# Substitutions in a helical minibinder against the potassium binding protein Kbp

Target, Kbp from a Vulcanimicrobiota bacterium (possibly a single domain of the protein): MSMFDFVKTAGDALSSAIQSIGEESLKHKLEGSGLELRDLALKVDGDKVKIYAVVPDHETREKAILMVGNTPGVASVEDAIKVRPPAGAPEPAEQPKPSKFYTVESGDTLSAIAQKFYGDANQYMKIFEANRPMLSDPNVINPGQQLRIP

Starting binder, 72 residues: SFSEEELREIEEKKRKYAPEAERVETVEEFAQFLRRNLLKGGYSLRVLMEVAKEFAEELKRRLEELARRRSQ

The site is a largely nonpolar, helical stretch of Kbp from M3 to L26, together with strand residue V44 and the loop from T71 to V74. The starting binder meets it with its second and third helices. All structures and binding effects described here are computed, and no binder was made or assayed. Every substitution is in the binder, and each variant is compared with its parent, the best design up to that point.

## L48M

L48M is predicted to leave binding essentially as it is. In helix 3, L48 packs against target I21. The longer, more flexible methionine keeps that contact and reaches target S25, while binder L39 loses target H28. The gain and loss may offset each other, and the starting design remains the parent.

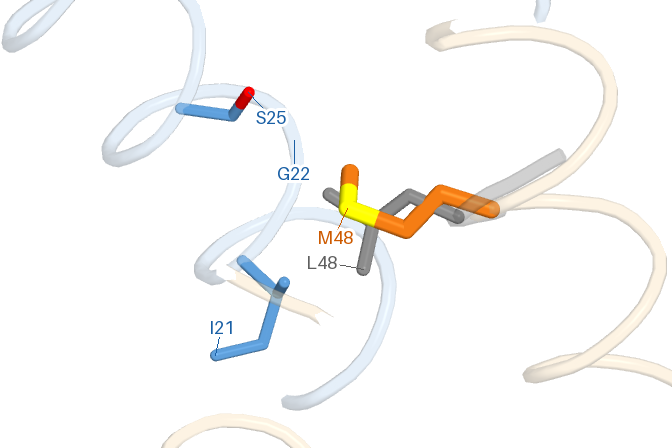
L48M beside target I21, G22 and S25, with the old side chain in gray, the new one in orange and target residues in blue. Each close-up shows one of several predicted models, with close polar atoms joined by dashes; some don't hold up in repeat predictions, and the text doesn't count them.

## A52R/E64K

Compared with the parent, A52R/E64K is predicted to reduce affinity sharply. Both positions are in helix 3, where A52 rests on target I18 and E64 on target V7. The variant has no reliable bound model. A long, charged arginine may fit poorly where a methyl group meets isoleucine, but the charge reversal at 64 could also contribute. Neither substitution is kept.

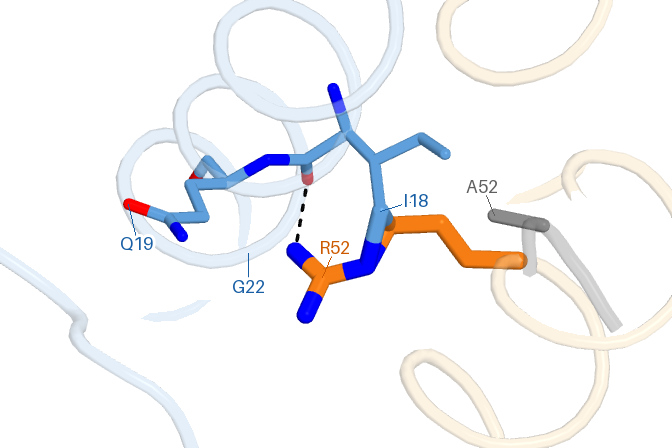
A52R near target I18, Q19 and G22.

## V27H/A56L

Incorporating V27H/A56L is expected to lower affinity greatly. V27, in helix 2, lies against target A13 and L14, while A56, in helix 3, only grazes target L14 and I18. No placement of the variant is convincing. Histidine brings a polar ring to a nonpolar patch and leucine may crowd the space between helices, so either could be responsible. The parent is unchanged.

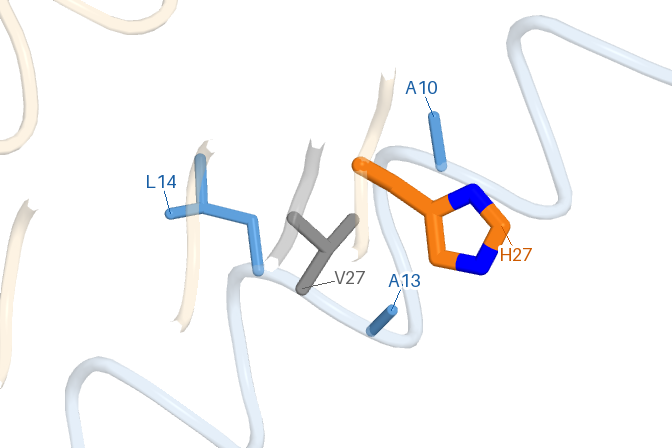
V27H near target A10, A13 and L14.

## V27P

The V27P variant is predicted to bind the target better. Proline retains valine's contacts with target A13 and L14 and adds target A10. Its compact nonpolar ring plausibly suits the shallow surface formed by the two alanines. Proline can also be accommodated near the start of a helix, where its missing backbone NH costs little. This variant becomes the parent.

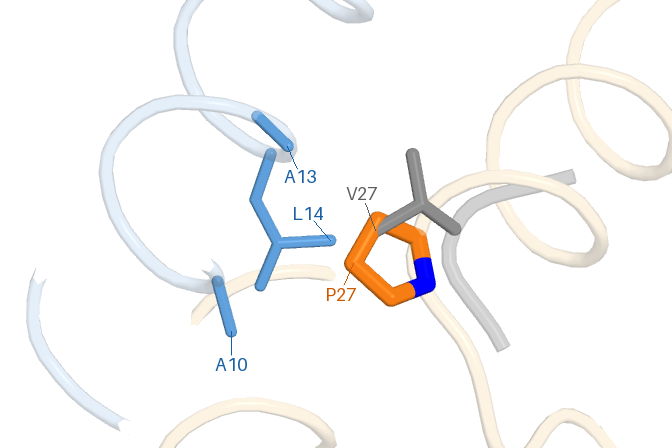
V27P against target A10, A13 and L14.

## L45F/M49F

L45F/M49F weakens predicted binding. In helix 3, L45 contacts target G22, L26 and T71, and phenylalanine keeps all three while adding target V74. Position 49 rests on target I18 as either methionine or phenylalanine. These contacts do not explain the decline, although two rigid rings a turn apart may be hard to accommodate. The pair is not retained.

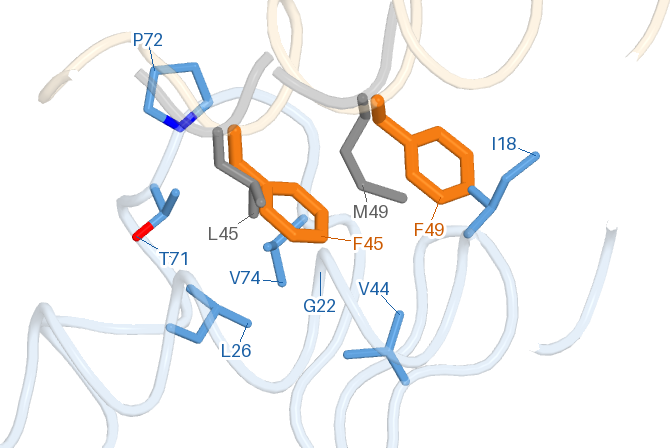
L45F/M49F with target I18, G22, L26, V44, T71, P72 and V74.

## L45I/L48F

Relative to the parent, L45I/L48F is predicted to reduce affinity substantially. The parent's leucines cover target G22, L26 and T71 from position 45 and target I21 from position 48, whereas the variant's binding mode is uncertain. Both replacements are hydrophobic, which suggests a problem of shape: isoleucine branches next to the backbone, and phenylalanine is broad and rigid. Both are discarded.

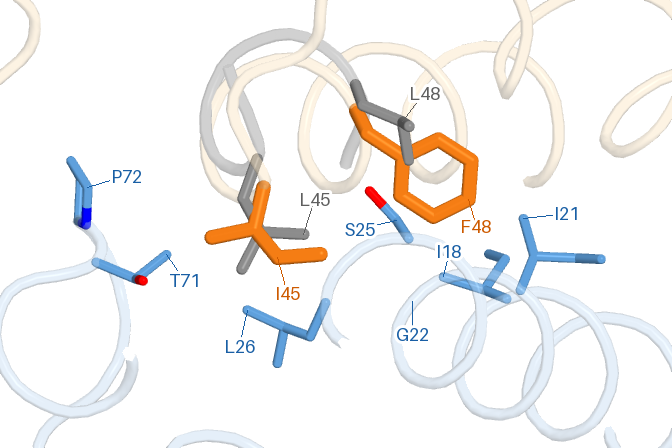
L45I/L48F with target I18, I21, G22, S25, L26, T71 and P72.

## P27L/L39Q

Introducing P27L/L39Q is expected to cause a large loss of affinity. P27 sits on target A10, A13 and L14, and L39, farther along helix 2, lies across target I21, E24, S25 and H28. No dependable complex emerges for the variant. Leucine may be too large at 27, or glutamine too polar to cover target I21. The parent stands.

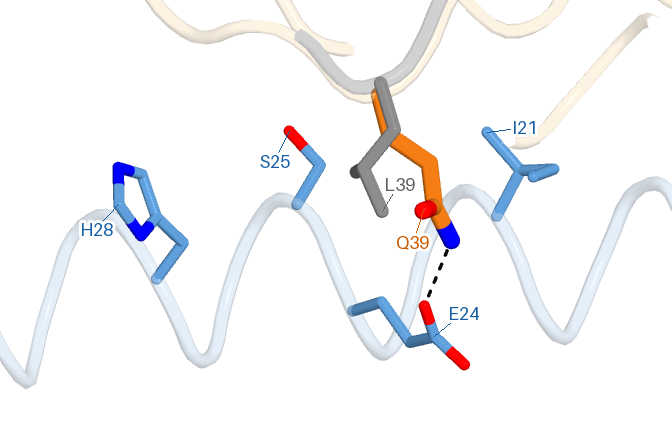
L39Q near target I21, E24, S25 and H28.

## L45I/L48S

The L45I/L48S variant is predicted to bind far worse. It cannot be docked with confidence, so its contacts are unknown. Small, polar serine would probably leave target I21 less well covered than leucine does. The similar result with L45I/L48F casts suspicion on isoleucine at 45, next to target G22, L26 and T71, although that substitution is never examined alone. Neither change is adopted.

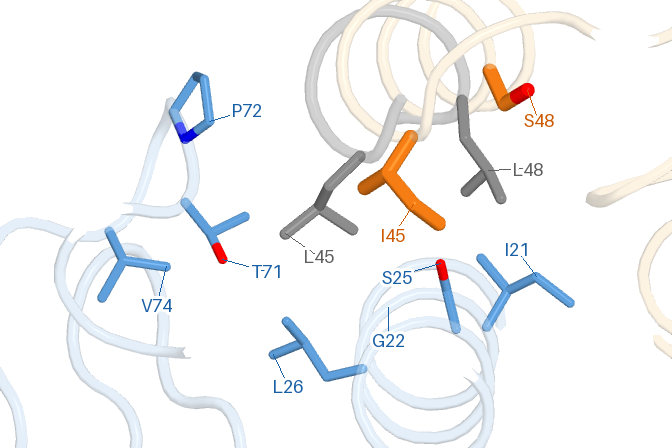
L45I/L48S laid onto the parent's pose, with target I21, G22, S25, L26, T71, P72 and V74.

## P27A/L48I

P27A/L48I weakens binding in the prediction. Alanine at 27 keeps target A13 but gives up A10 and L14. Isoleucine at 48 only brushes target I21 and S25, whereas leucine rests firmly on I21. Nonpolar packing thins at both positions, and either loss could account for the result. The parent is retained.

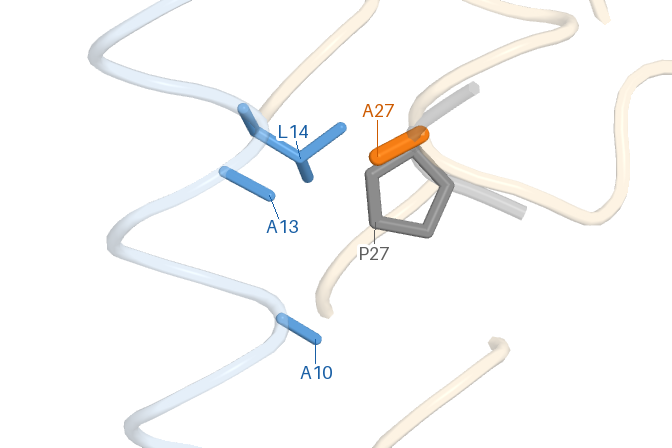
P27A near target A10, A13 and L14.

## L59I

Compared with the parent, L59I is predicted to reduce affinity severely. L59, in helix 3, packs against target L14, and the isoleucine variant has no trustworthy bound structure. Since the two residues are isomers, shape is the likely cause: branching at the β-carbon may disturb the helix or misdirect the side chain. Leucine stays.

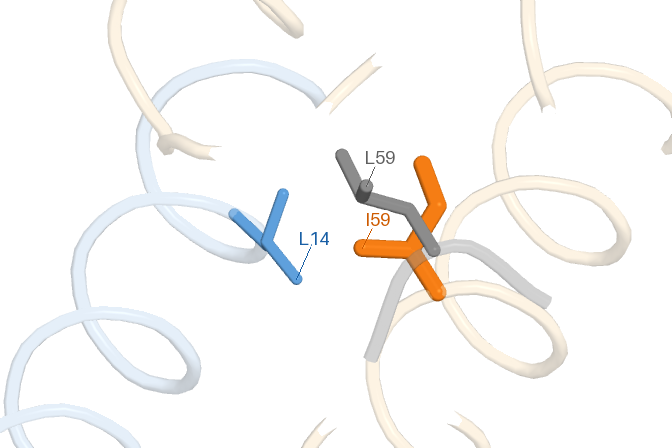
L59I beside target L14.

## A52G

Incorporating A52G is expected to reduce affinity markedly. Glycine removes the methyl group that touches target I18 and tends to destabilize a helix from within. Either effect could explain why the variant settles into no clear bound position. Taken with A52R/E64K, this suggests a need for a small, helix-favoring side chain here. Alanine is kept.

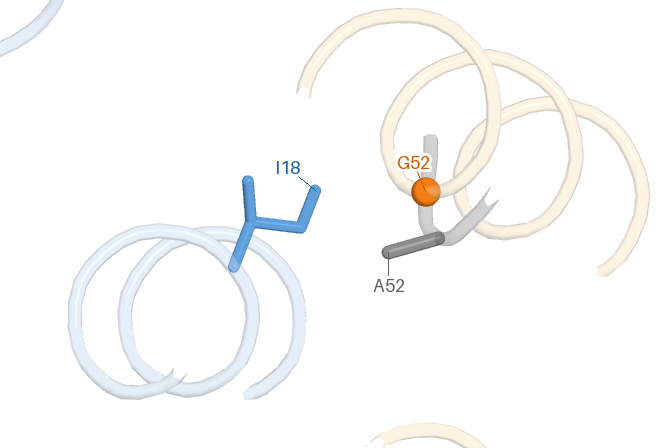
A52G beside target I18.

## R46K/K60L

The R46K/K60L variant is predicted to bind the target better. In the parent, R46 touches only target P72. K46 packs against target P72 and G73 and forms a backbone-to-backbone hydrogen bond with P72, as arginine does in the starting design.

Farther along helix 3, K60 scarcely reaches target L14, whereas L60 settles on target A10 and G11. These small residues leave an exposed patch of helix that plausibly suits leucine better than a charged side chain. The two contributions are not separated, and both substitutions pass into the new parent.

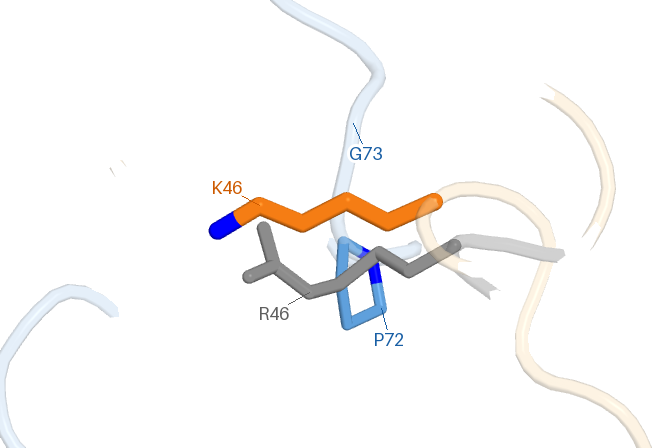
R46K beside target P72 and G73.

## L45F/L48M

L45F/L48M greatly strengthens predicted binding. F45 keeps leucine's contacts with target G22, L26 and T71 and extends to G73 and V74, apparently filling more of the space between the target's helix and loop. M48 holds target I21 and adds S25. Elsewhere, binder A67 loses target F6.

L48M alone is neutral in the starting design, and L45F paired with M49F is unfavorable in an earlier parent. The gain may therefore depend on having flexible methionines around the ring, or on the intervening substitutions. The pair is carried forward together.

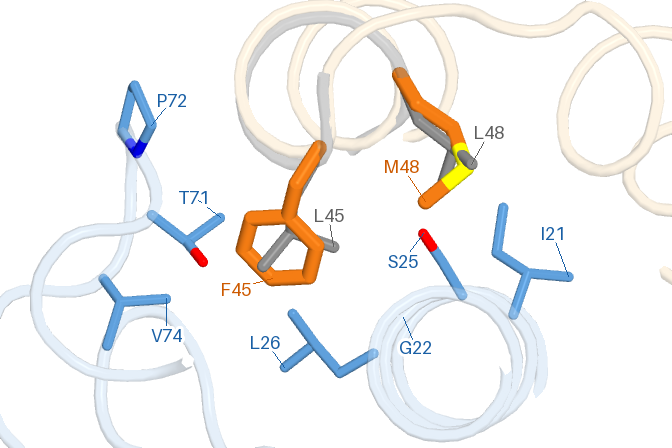
L45F/L48M with target I21, G22, S25, L26, T71, P72 and V74.

## F30L

Relative to the parent, F30L is predicted to roughly preserve affinity. In helix 2, F30 spans target L14, A17 and I18, but the smaller leucine reaches only L14. Binder L34 also loses target A17 and I18, and binder A52 loses target I18. In exchange, binder R35, A56 and L60 gain target I21, I18 and L14, respectively. This repacking may compensate for the missing ring. With no clear advantage to leucine, F30 stays.

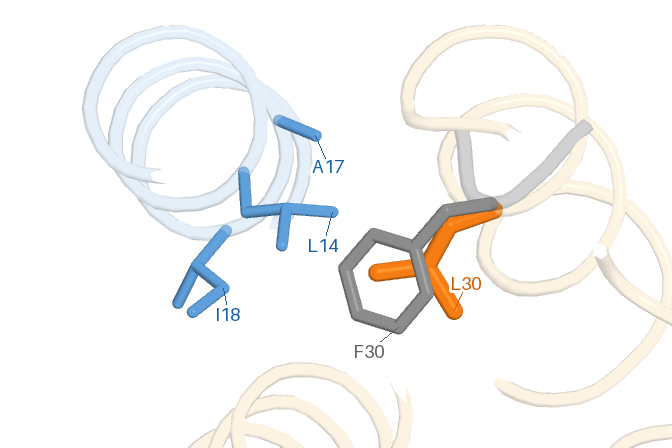
F30L near target L14, A17 and I18.

## Y43M/K46R

Introducing Y43M/K46R is expected to have little effect on affinity. Position 43, in the loop before helix 3, makes no stable target contact as tyrosine or methionine. R46 still packs against target P72 and G73 but lacks the backbone hydrogen bond, while binder A67 regains target F6. The long aliphatic stems of lysine and arginine may serve equally well against this loop. The parent is unchanged.

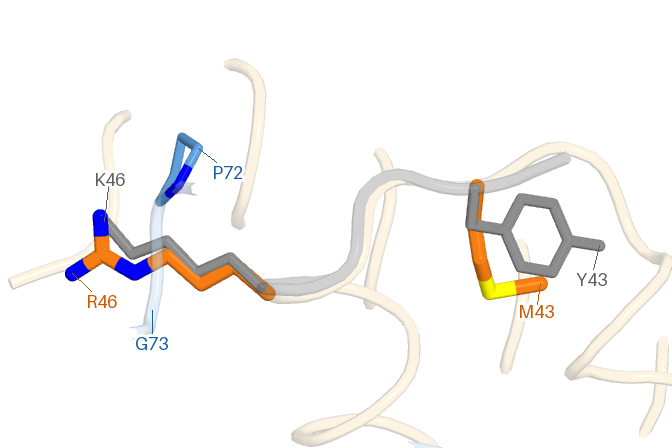
Y43M/K46R, shown with target P72 and G73.

## E22R/K46R

The E22R/K46R variant is predicted to bind about as well as the parent. Binder position 22, in helix 1, has no persistent target contact with either charge. R46 again lies on target P72 and G73 without the hydrogen bond. Two neutral results with arginine restored suggest that the earlier R46K/K60L gain owes more to L60, although K60L is never examined alone. Neither substitution is kept.

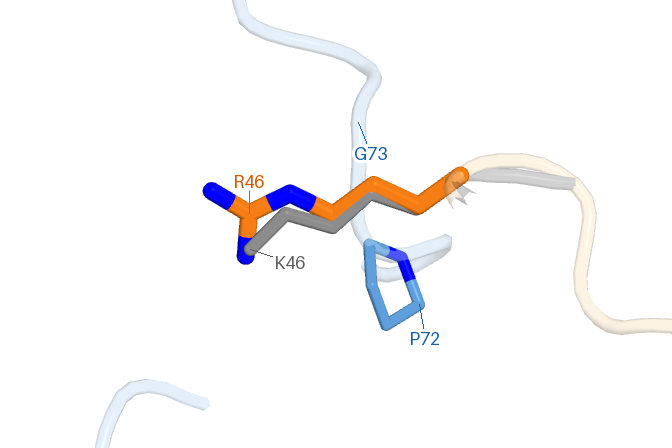
K46R beside target P72 and G73.

## The resulting design and what the site favors

The best design carries V27P/L45F/R46K/L48M/K60L. Its interface is modelled with confidence, and it is predicted to bind far better than the starting binder.

Final binder: SFSEEELREIEEKKRKYAPEAERVETPEEFAQFLRRNLLKGGYSFKVMMEVAKEFAEELLRRLEELARRRSQ

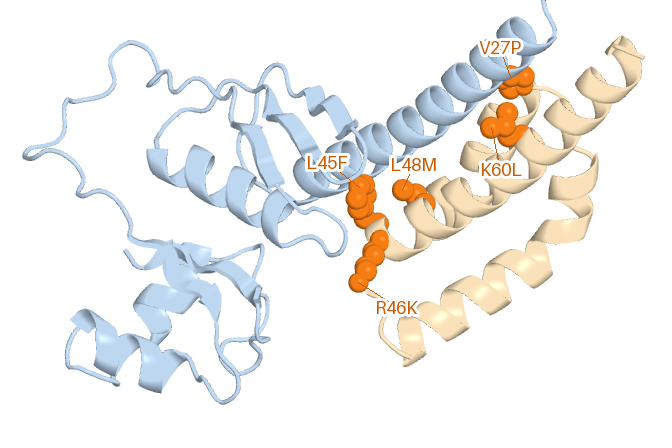
The whole final complex, with the target in pale blue, the binder in pale orange and side chains that differ from the start as orange spheres.

The predictions favor closely fitted nonpolar side chains along the target's helical surface. Binder helix 2 places a compact proline at 27 on target A10, A13 and L14, followed by F30 and L34 over target A17 and I18. Leucine is also tolerated at 30. Binder L34 and L39 cover target I21, and binder R35 forms a salt bridge with target E24.

In helix 3, the favored combination is an aromatic ring at 45, between target L26 and the T71–V74 loop, with methionines at 48 and 49 over target I21 and I18. Position 46 accepts lysine or arginine against target P72 and G73. Alanine suits 52, against target I18, and leucines suit 59 and 60, against target L14 and G11. Binder E64 and A67 extend the interface to target V7 and M3.

The clearest substitutions to avoid are glycine at 52 and isoleucine at 59, each predicted to be very damaging alone. Paired substitutions also argue, less directly, against isoleucine at 45 or 48, a second ring at 48 or 49, extra bulk at 27 or 56, and polar or charged residues at 27, 39, 48 or 52. Throughout, the predictions favor side chains that match the target's shape as well as its hydrophobicity.